Client: This site sets a mixed chemical problem. A greasy patch (His8, Ile73, Met76) lies close to acids (Glu72, Asp111, Asp115), lysines (Lys60, Lys68, Lys121) and a cysteine-lined loop ending in Trp118. A binder has to bury oily side chains there without stranding charges. The target is a DUF1284 domain-containing protein from Methanobrevibacter.

Target: MKIKLRGHHLLCLQGFQGYGYNDSFVKNMTYINNLRKSENTTITITNKADDICRCCPNLKNDLCGNEKQNAEIIKMDNEILSKIDNSKEYDALKLFNETKHIFNSKNSVKDICEDCCWHEKCLFYKNLK

The binder is a nanobody, numbered sequentially along its chain.

Starting nanobody: QVQLVESGGGLVQAGGSLRLSCTASGRTFSDLNVAWFRQAPGKERDRVSAIPPNGDPTWYHDSVKGRFTISRDNAKNTVYLQMNSLKPEDTAVYYCAASEFQFNFRESFFDYWGQGTQVTVSS

Folding the sequences together gives this model.
């Protein structure tokens, strides 16, 4: 199985426990969260709208929000992706193990997660030191 | 286009309480993510609390968690900030901000802003 994920979704999937924008988003994110835990799943990374964004109410004209908001999200994605080995495709289990190791403290995710509207519901952020 | 008007600010002694209101006009309020920001003299504006269109999850800055409660009444197009156990450090101009974009609480993600209401907490 092959899925496309943008930088900040590599962190957000680790914290997902069924809370999200609406039922359509939650169903899709649940499906992708299950796929990423399979040995047969390959991930292509991006800084653009991905397979989670497809069901997100923030997606408008292939952008996350307006042009200014979308540019900030791309910057956030690029910051995350800059710390990961820049391959075309990744084994999903290996990639998520690597991201968990790299992003392992609240300070290491400060510019990404500190202001997140979901951080009180996020198992990833809540478990970081 | 949305217009936001804050009210309920004032002078209060430390340990006291105030309730701020943010009333919206011009557009469907029930679609808006609403946040409170504050700016103390000589400091950058900072986020305080936020509430999404459906009311959950709410968000609180660590400095106010347990003392402040955000709520909304969509029938009245109003968001409230109940501020209890007030401290001199809470002295600031409080701003209401709103956006249809729900992601994080960076100031730059909010499209609509009120003019602010002063809160002064005396020791």
């Amino acid at each position: 199985m092959k899925i496309k994920l943008r930088g900040h979704h590599l962190l957000c999937l680790q914290g997902f426990q069924g809370y999200g924008y609406n039922d359509s988003f939650v169903k899709n994110m649940t499906y992708i969260n299950n796929l990423r835990k399979s040995e047969n799943t390959t991930i292509t990374i991006t800084n653009k709208a991905d397979d989670i964004c497809r069901c997100c109410p923030n997606l408008k004209n292939d952008l996350c929000g307006n042009e200014k908001q979308n540019a900030e999200i791309i910057k956030m994605d690029n910051e995350i992706l800059s710390k990961i080995d820049n391959s075309k495709e990744y084994d999903a289990l290996k990639l998520f193990n690597e991201t968990k190791h790299i992003f392992n403290s609240k300070n290491s995710v400060k510019d990404i997660c500190e202001d997140c509207c979901w951080h009180e519901k996020c198992l990833f952020y809540k478990n970081l030191k | 286009q949305v217009q936001l008007v804050e009210s309920g600010g004032g002078l209060v002694q430390a340990g006291g309480s105030l309730r701020l209101s943010c009333t919206a006009s011009g557009r469907t309020f029930s679609d808006l993510n609403v946040a409170w920001f504050r700016q103390a003299p000589g400091k950058e504006r900072d986020r305080v609390s936020a509430i999404p269109p459906n009311g959950d999850p709410t968000w609180y800055h660590d400095s106010v968690k347990g003392r402040f409660t955000i709520s909304r009444d969509n029938a009245k197009n109003t968001v409230y900030l109940q501020m209890n156990s007030l401290k001199p450090e809470d002295t600031a101009v409080y701003y209401c901000a709103a956006s249809e974009f729900q992601f994080n609480f960076r100031e730059s993600f909010f499209d609509y802003w009120g003019q602010g209401t002063q809160v002064t907490v005396s020791s």

Consultant: Everything here, structures and outcomes alike, is computed; no affinity has been measured. In the starting model, the third binding loop (CDR3) does most of the work. Phe101, Phe103 and Phe109 reach the greasy patch and its surroundings, Arg106 pairs with target Glu72, and Phe105 lies against Cys117. This is the first parent sequence.

Client: Start with Phe103Tyr plus Phe109Tyr. Phe103 packs against His8, Ile73 and Met76 and shares a backbone hydrogen bond with Cys117. Phe109 covers Gln69, Glu72 and Ile73. Explain what the double swap does to binding.

Consultant: It is predicted to impair binding, so the parent sequence stays. Tyr103 keeps its packing but loses the Cys117 hydrogen bond, and Tyr109 no longer packs on Ile73. The added hydroxyls may suit a greasy surface poorly, though the pair can't be separated.

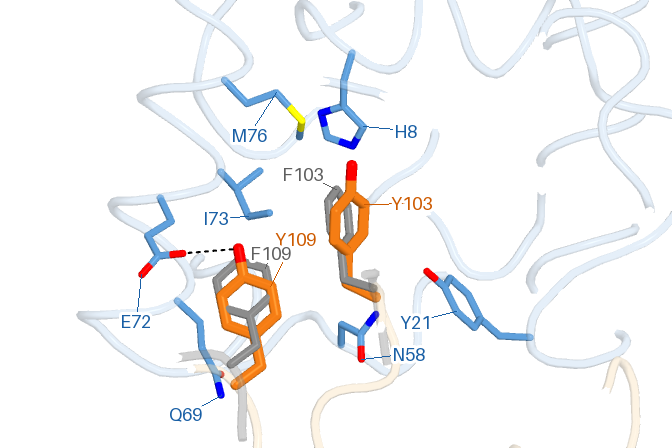
Phe103Tyr and Phe109Tyr near target His8, Glu72, Ile73 and Met76, with old side chains gray, new ones orange and target residues blue. Throughout, dashed lines are the polar contacts of just the one model drawn; the text follows the consensus of the predictions, so the two can differ.

Client: Next, Phe103Ile with Asp111Arg. Phe103 has the contacts just described; Asp111, in CDR3, only grazes Asn66 and Gln69. Is this mutant a stronger binder?

Consultant: No, it is modelled as a much weaker one, and the parent sequence stands. Ile103 shifts to Asn58 and Cys64, leaving His8, Ile73 and Met76, while Arg111 finds no steady partner. A plausible reason is that isoleucine is too small to cover the patch, but Asp111Arg may share the blame.

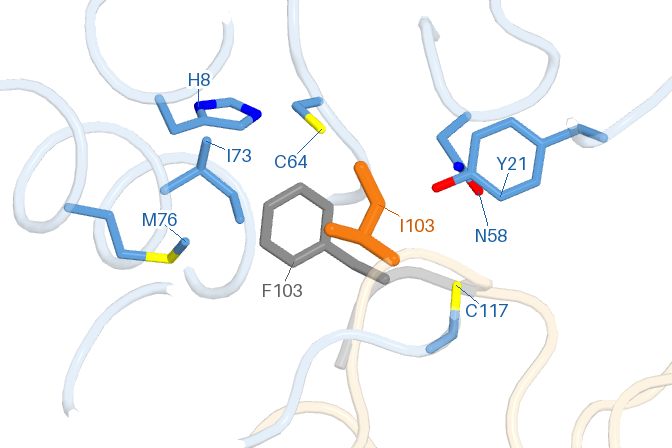
Phe103Ile beside target His8, Cys64, Ile73, Met76 and Cys117.

Client: Phe103Ile again, now with Phe101Asp. Phe101 packs on Asn58, Cys64, Gly65, Gln69 and Ile73. Is this mutant predicted to bind the target more strongly?

Consultant: No, it appears to bind more weakly, and it is not carried forward. Asp101 gains a salt bridge with Lys60 but gives up all of Phe101's packing. Ile103 touches Asn58, Cys64 and Ile73, missing His8 and Met76. One new charge pair probably doesn't repay the lost greasy contact, though either swap could be responsible.

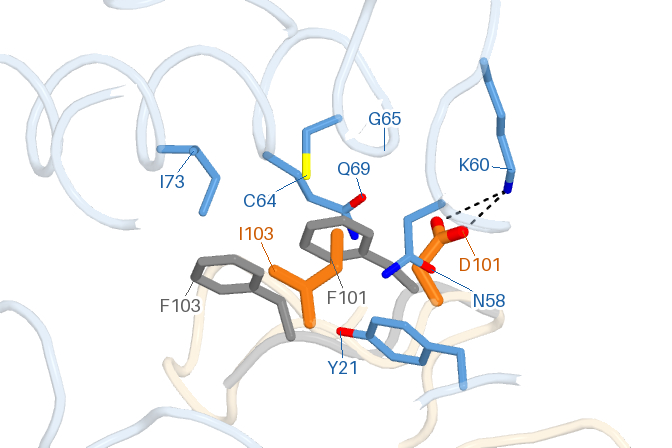
Phe101Asp and Phe103Ile, with target Lys60, Cys64, Gln69 and Ile73 nearby.

Client: Now Phe101Asn alone, replacing the same broad packing by Phe101. Explain its effect on binding.

Consultant: It is predicted to enhance binding, and Phe101Asn joins the parent sequence. Asn101 hydrogen-bonds to Asn58 and Gln69 and still packs on them and on Gly65. Hydrogen bonds elsewhere disappear, including Phe103's with Cys117. The likely gain is a polar, uncharged side chain among polar neighbours.

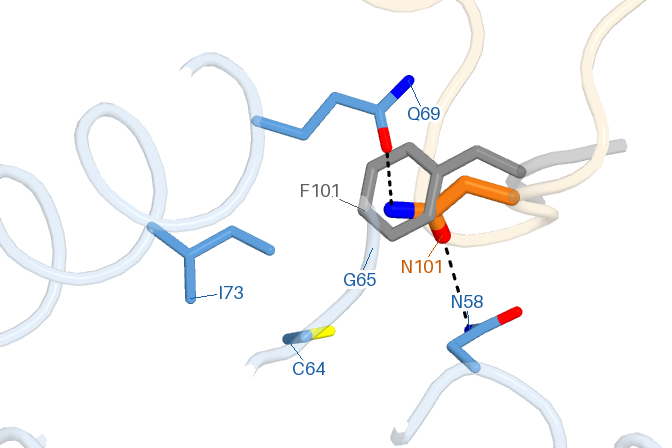
Phe101Asn facing target Asn58, Gly65 and Gln69.

Client: Asn54Ser sits in CDR2, where Asn54 makes only marginal contact with Tyr21. Is this mutant a stronger binder?

Consultant: No, it is expected to bind about as well, so the parent sequence is unchanged. Ser54 has no steady target contact, and Arg106 additionally packs on Met76. Little was at stake at position 54, which probably explains the small effect.

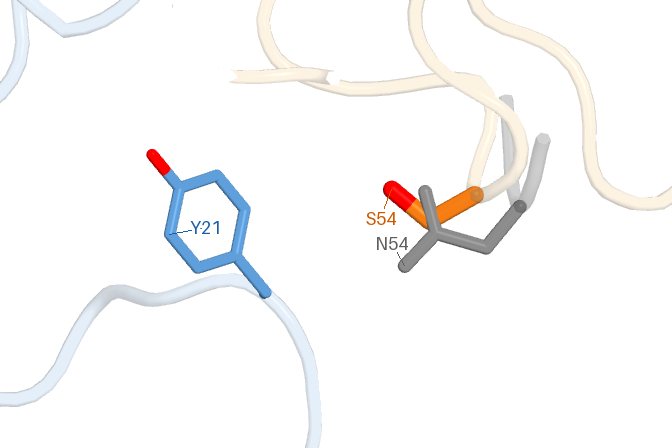
Asn54Ser at the edge of the interface, near target Tyr21.

Client: Phe109Leu keeps an oily side chain but removes the ring. Phe109 packs on Gln69, Glu72 and Ile73, and its backbone hydrogen-bonds to Gln69. Is the mutant predicted to bind more strongly?

Consultant: No, it appears to bind far more weakly, and it is dropped. The backbone hydrogen bond survives, but Leu109 loses Ile73, and Asn101 loses Asn58. With this swap made alone, the inference is that leucine lacks the size or aromatic character needed here.

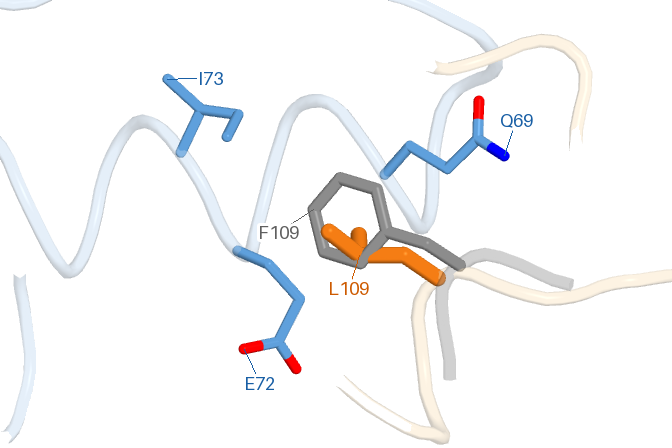
Phe109Leu against target Gln69, Glu72 and Ile73.

Client: Phe103Tyr returns with Arg106Asn. In the current parent sequence Phe103 packs on His8, Ile73 and Met76, while Arg106 forms salt bridges with Glu72 and Asp115 and hydrogen-bonds to the backbone of Asp111. Explain what this does to binding.

Consultant: It is predicted to impair binding severely, so neither swap is kept. Tyr103 holds the same packing. Asn106 still reaches Asp115 but has no charge to pair with either acid, and Ser108 loses its hydrogen bond to Glu72. The lost positive charge is a likely cause, though not an isolated one.

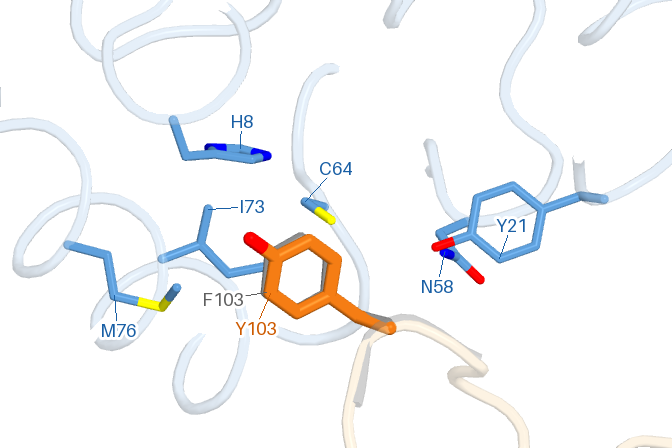
Phe103Tyr over target His8, Ile73 and Met76.

Client: Phe105Trp enlarges a ring that packs on Cys117; the backbone at 105 also pairs with that of Asp115. Is the mutant a stronger binder?

Consultant: No, it is modelled as binding about equally well, and Phe105 stays. Trp105 keeps both contacts. Elsewhere, Asp56 gains a salt bridge with Lys121 while Lys65 loses one with Glu120. The site seems to tolerate a larger aromatic ring without rewarding it.

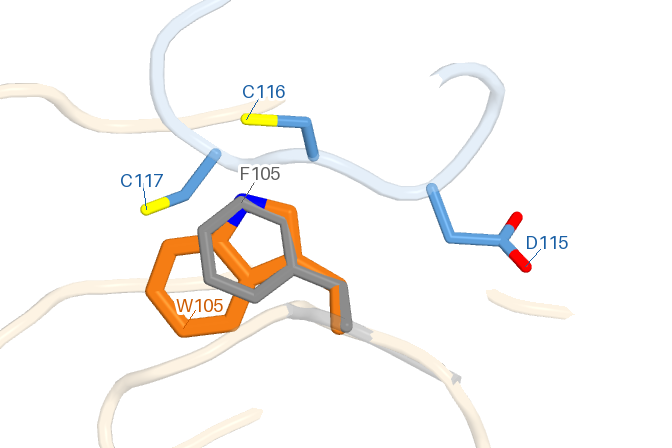
Phe105Trp alongside target Asp115, Cys116 and Cys117.

Client: Pro52Ile is in CDR2, and Pro52 makes no steady contact with the target. Is this mutant predicted to bind more strongly?

Consultant: Yes, it appears to bind more strongly, and Pro52Ile enters the parent sequence beside Phe101Asn. Ile52 packs on Cys117 and Trp118, so an oily side chain probably adds nonpolar contact where there was none. Asn101 also gains a hydrogen bond to the backbone of Cys64.

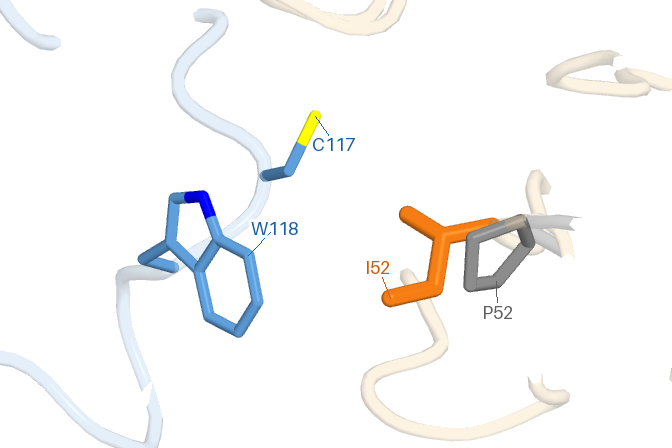
Pro52Ile beside target Cys117 and Trp118.

Client: Ser108Gly strips a small side chain from CDR3. Ser108 hydrogen-bonds to Glu72, and its backbone does so to Lys68. Explain the effect on binding.

Consultant: It is predicted to impair binding badly, so Ser108 remains. Gly108 merely grazes Gln69, both hydrogen bonds are gone, and Asn101 loses contacts too. Glycine has no side chain to offer Glu72, and its flexibility may also unsettle the loop.

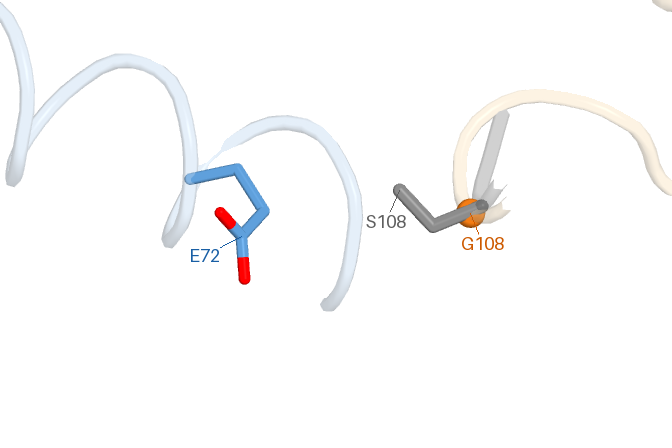
Ser108Gly close to target Glu72.

Client: Phe103Glu plus Phe109Ile changes both greasy CDR3 positions. Phe103 still covers His8, Ile73 and Met76; Phe109 covers Gln69, Glu72 and Ile73. Is this mutant a stronger binder?

Consultant: No, it is expected to be a far weaker one, and the parent sequence holds. The model gives no reliable placement, so there are no new contacts to read. A negative charge facing a greasy patch is a reasonable suspect, as is the smaller side chain at 109.

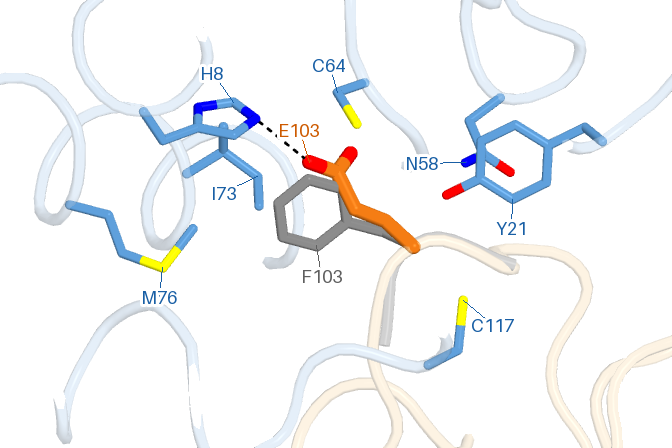
Phe103Glu near target His8, Cys64, Ile73 and Met76.

Client: Glu100Asp plus Phe109Gly. Glu100 forms a salt bridge with Lys60, and Phe109 has the packing just mentioned. Is the mutant predicted to bind more strongly?

Consultant: No, it appears much weaker, and both swaps are discarded. Again the binder's position can't be trusted, so contacts don't explain the result. Glycine does remove the whole ring at 109, the larger chemical change; Glu100Asp keeps the charge on a shorter side chain.

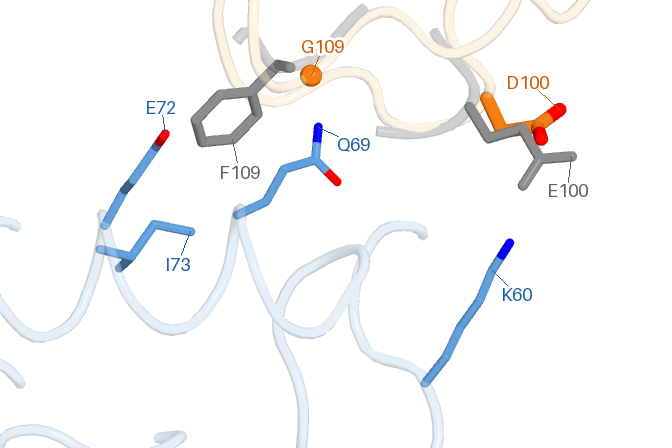
Glu100Asp and Phe109Gly, with target Lys60, Gln69, Glu72 and Ile73.

Client: Leu32Phe, in CDR1, comes with Pro57Ile, in CDR2. Leu32 has no steady target contact; Pro57 packs on Trp118. Explain what the pair does to binding.

Consultant: It is predicted to enhance binding, and both swaps join the parent sequence. Phe32 still touches nothing on the target, and Ile57 keeps Trp118. Ile52 loses Trp118, and Asp56 loses its salt bridge with Lys121. The contacts don't explain the gain, nor can it be assigned to either swap.

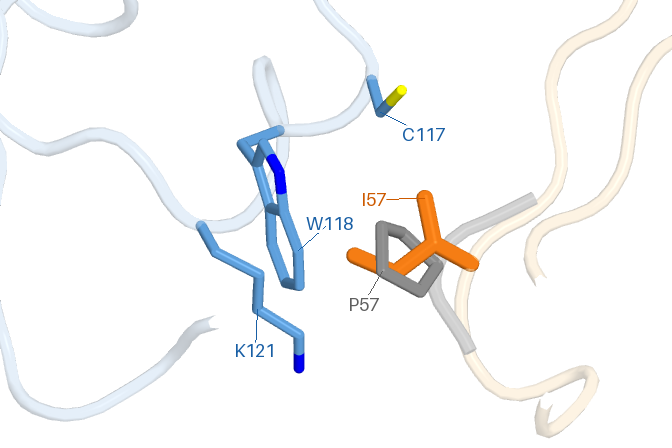
Pro57Ile beside target Cys117, Trp118 and Lys121.

Client: Asn104Gln with Phe105His. Asn104 packs on Asp115, and Phe105 packs on Cys117 with its backbone bonded to that of Asp115. Is this mutant a stronger binder?

Consultant: No, it is modelled as a far weaker binder, and the parent sequence is retained. Oddly, contacts increase: Gln104 adds Met76 and the backbone of Ile112, and His105 adds Asp115. Ile52 does lose Cys117. Histidine is more polar than phenylalanine, which may cost something, but the contacts leave the drop largely unexplained.

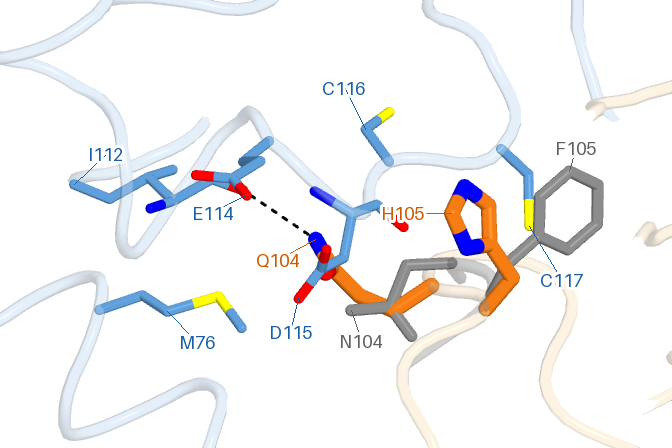
Asn104Gln and Phe105His around target Met76, Ile112, Asp115 and Cys117.

Client: Phe105Tyr is paired with Ser108Gly, again removing the side chain that reaches Glu72. Is the mutant predicted to bind more strongly?

Consultant: No, it appears far weaker and goes no further. No dependable pose emerges. Ser108Gly is also strongly unfavourable alone, so it may account for much of this; Phe105Tyr remains unjudged.

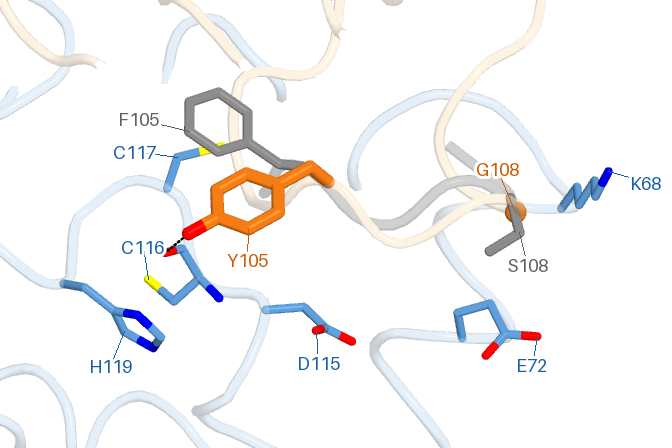
Phe105Tyr and Ser108Gly near target Lys68, Glu72, Asp115 and Cys117.

Client: Phe109Lys puts a charge where Phe109 packs on Gln69, Glu72 and Ile73. Explain its effect.

Consultant: It is predicted to impair binding severely, so Phe109 stays. The model can't place this mutant reliably. Glu72 might seem an attractive partner, but lysine cannot replace an aromatic ring against Ile73, and Lys68 nearby would repel it.

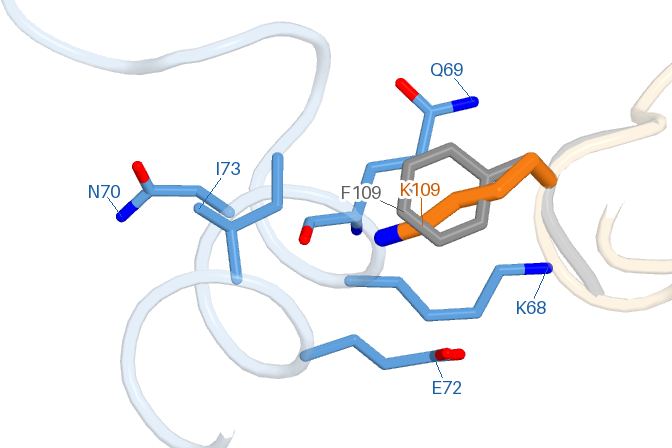
Phe109Lys laid onto the earlier design's pose, near target Lys68, Glu72 and Ile73.

Client: Last, Glu100Val with Phe109Leu. Glu100 pairs with Lys60, and Phe109 packs as before. Is this mutant a stronger binder?

Consultant: No, it is expected to be much weaker, and the parent sequence stands. Val100 only brushes Asn58, Leu109 keeps just Gln69, and Arg106 loses its salt bridge with Glu72. Valine cannot pair with a lysine, and Phe109Leu is already harmful alone in an earlier parent sequence.

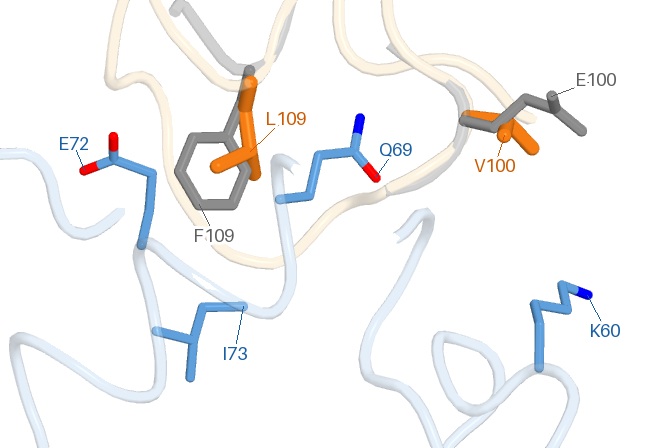
Glu100Val and Phe109Leu, with target Lys60, Gln69, Glu72 and Ile73.

Client: Which design finishes best?

Consultant: The parent sequence carrying Phe101Asn, Pro52Ile, Leu32Phe and Pro57Ile. It is predicted to bind far better than the starting nanobody.

Final nanobody: QVQLVESGGGLVQAGGSLRLSCTASGRTFSDFNVAWFRQAPGKERDRVSAIIPNGDITWYHDSVKGRFTISRDNAKNTVYLQMNSLKPEDTAVYYCAASENQFNFRESFFDYWGQGTQVTVSS

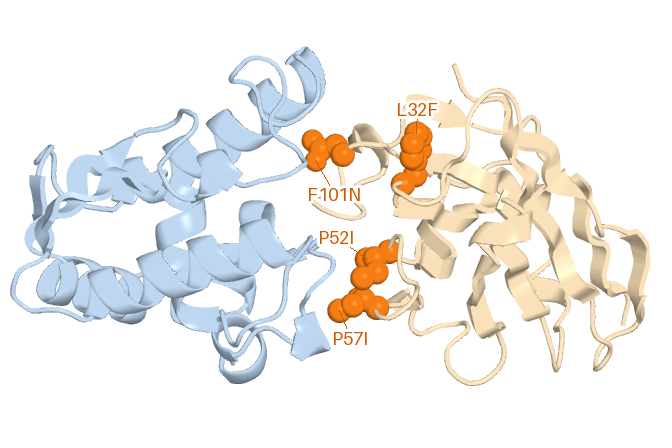
The whole final complex, target pale blue and binder pale orange, with side chains that differ from the start as orange spheres.

Client: So what does this target want from a binder?

Consultant: The predictions favor a phenylalanine at 109, against Gln69, Glu72 and Ile73; leucine alone fails there, and no other replacement tried helps. They also favor keeping Phe103 over His8, Ile73 and Met76, though it is never changed alone. Position 105 accepts phenylalanine or tryptophan against Cys117.

Around that core, polar groups need matching partners. Asparagine at 101 suits Asn58 and Gln69, and Ser108 should stay for Glu72. Arg106, facing Glu72 and Asp115, and Glu100, facing Lys60, look worth keeping, but their replacements are only tested in combination. In CDR2, isoleucine at 52 is favored near Cys117; isoleucine at 57 against Trp118 is promising, but its share is not separated from that of Leu32Phe.

What to avoid is shrinking or charging position 109, and removing the Ser108 side chain. Charge at 103 is also best avoided, with less certainty. Whether any of these designs binds in reality remains unknown.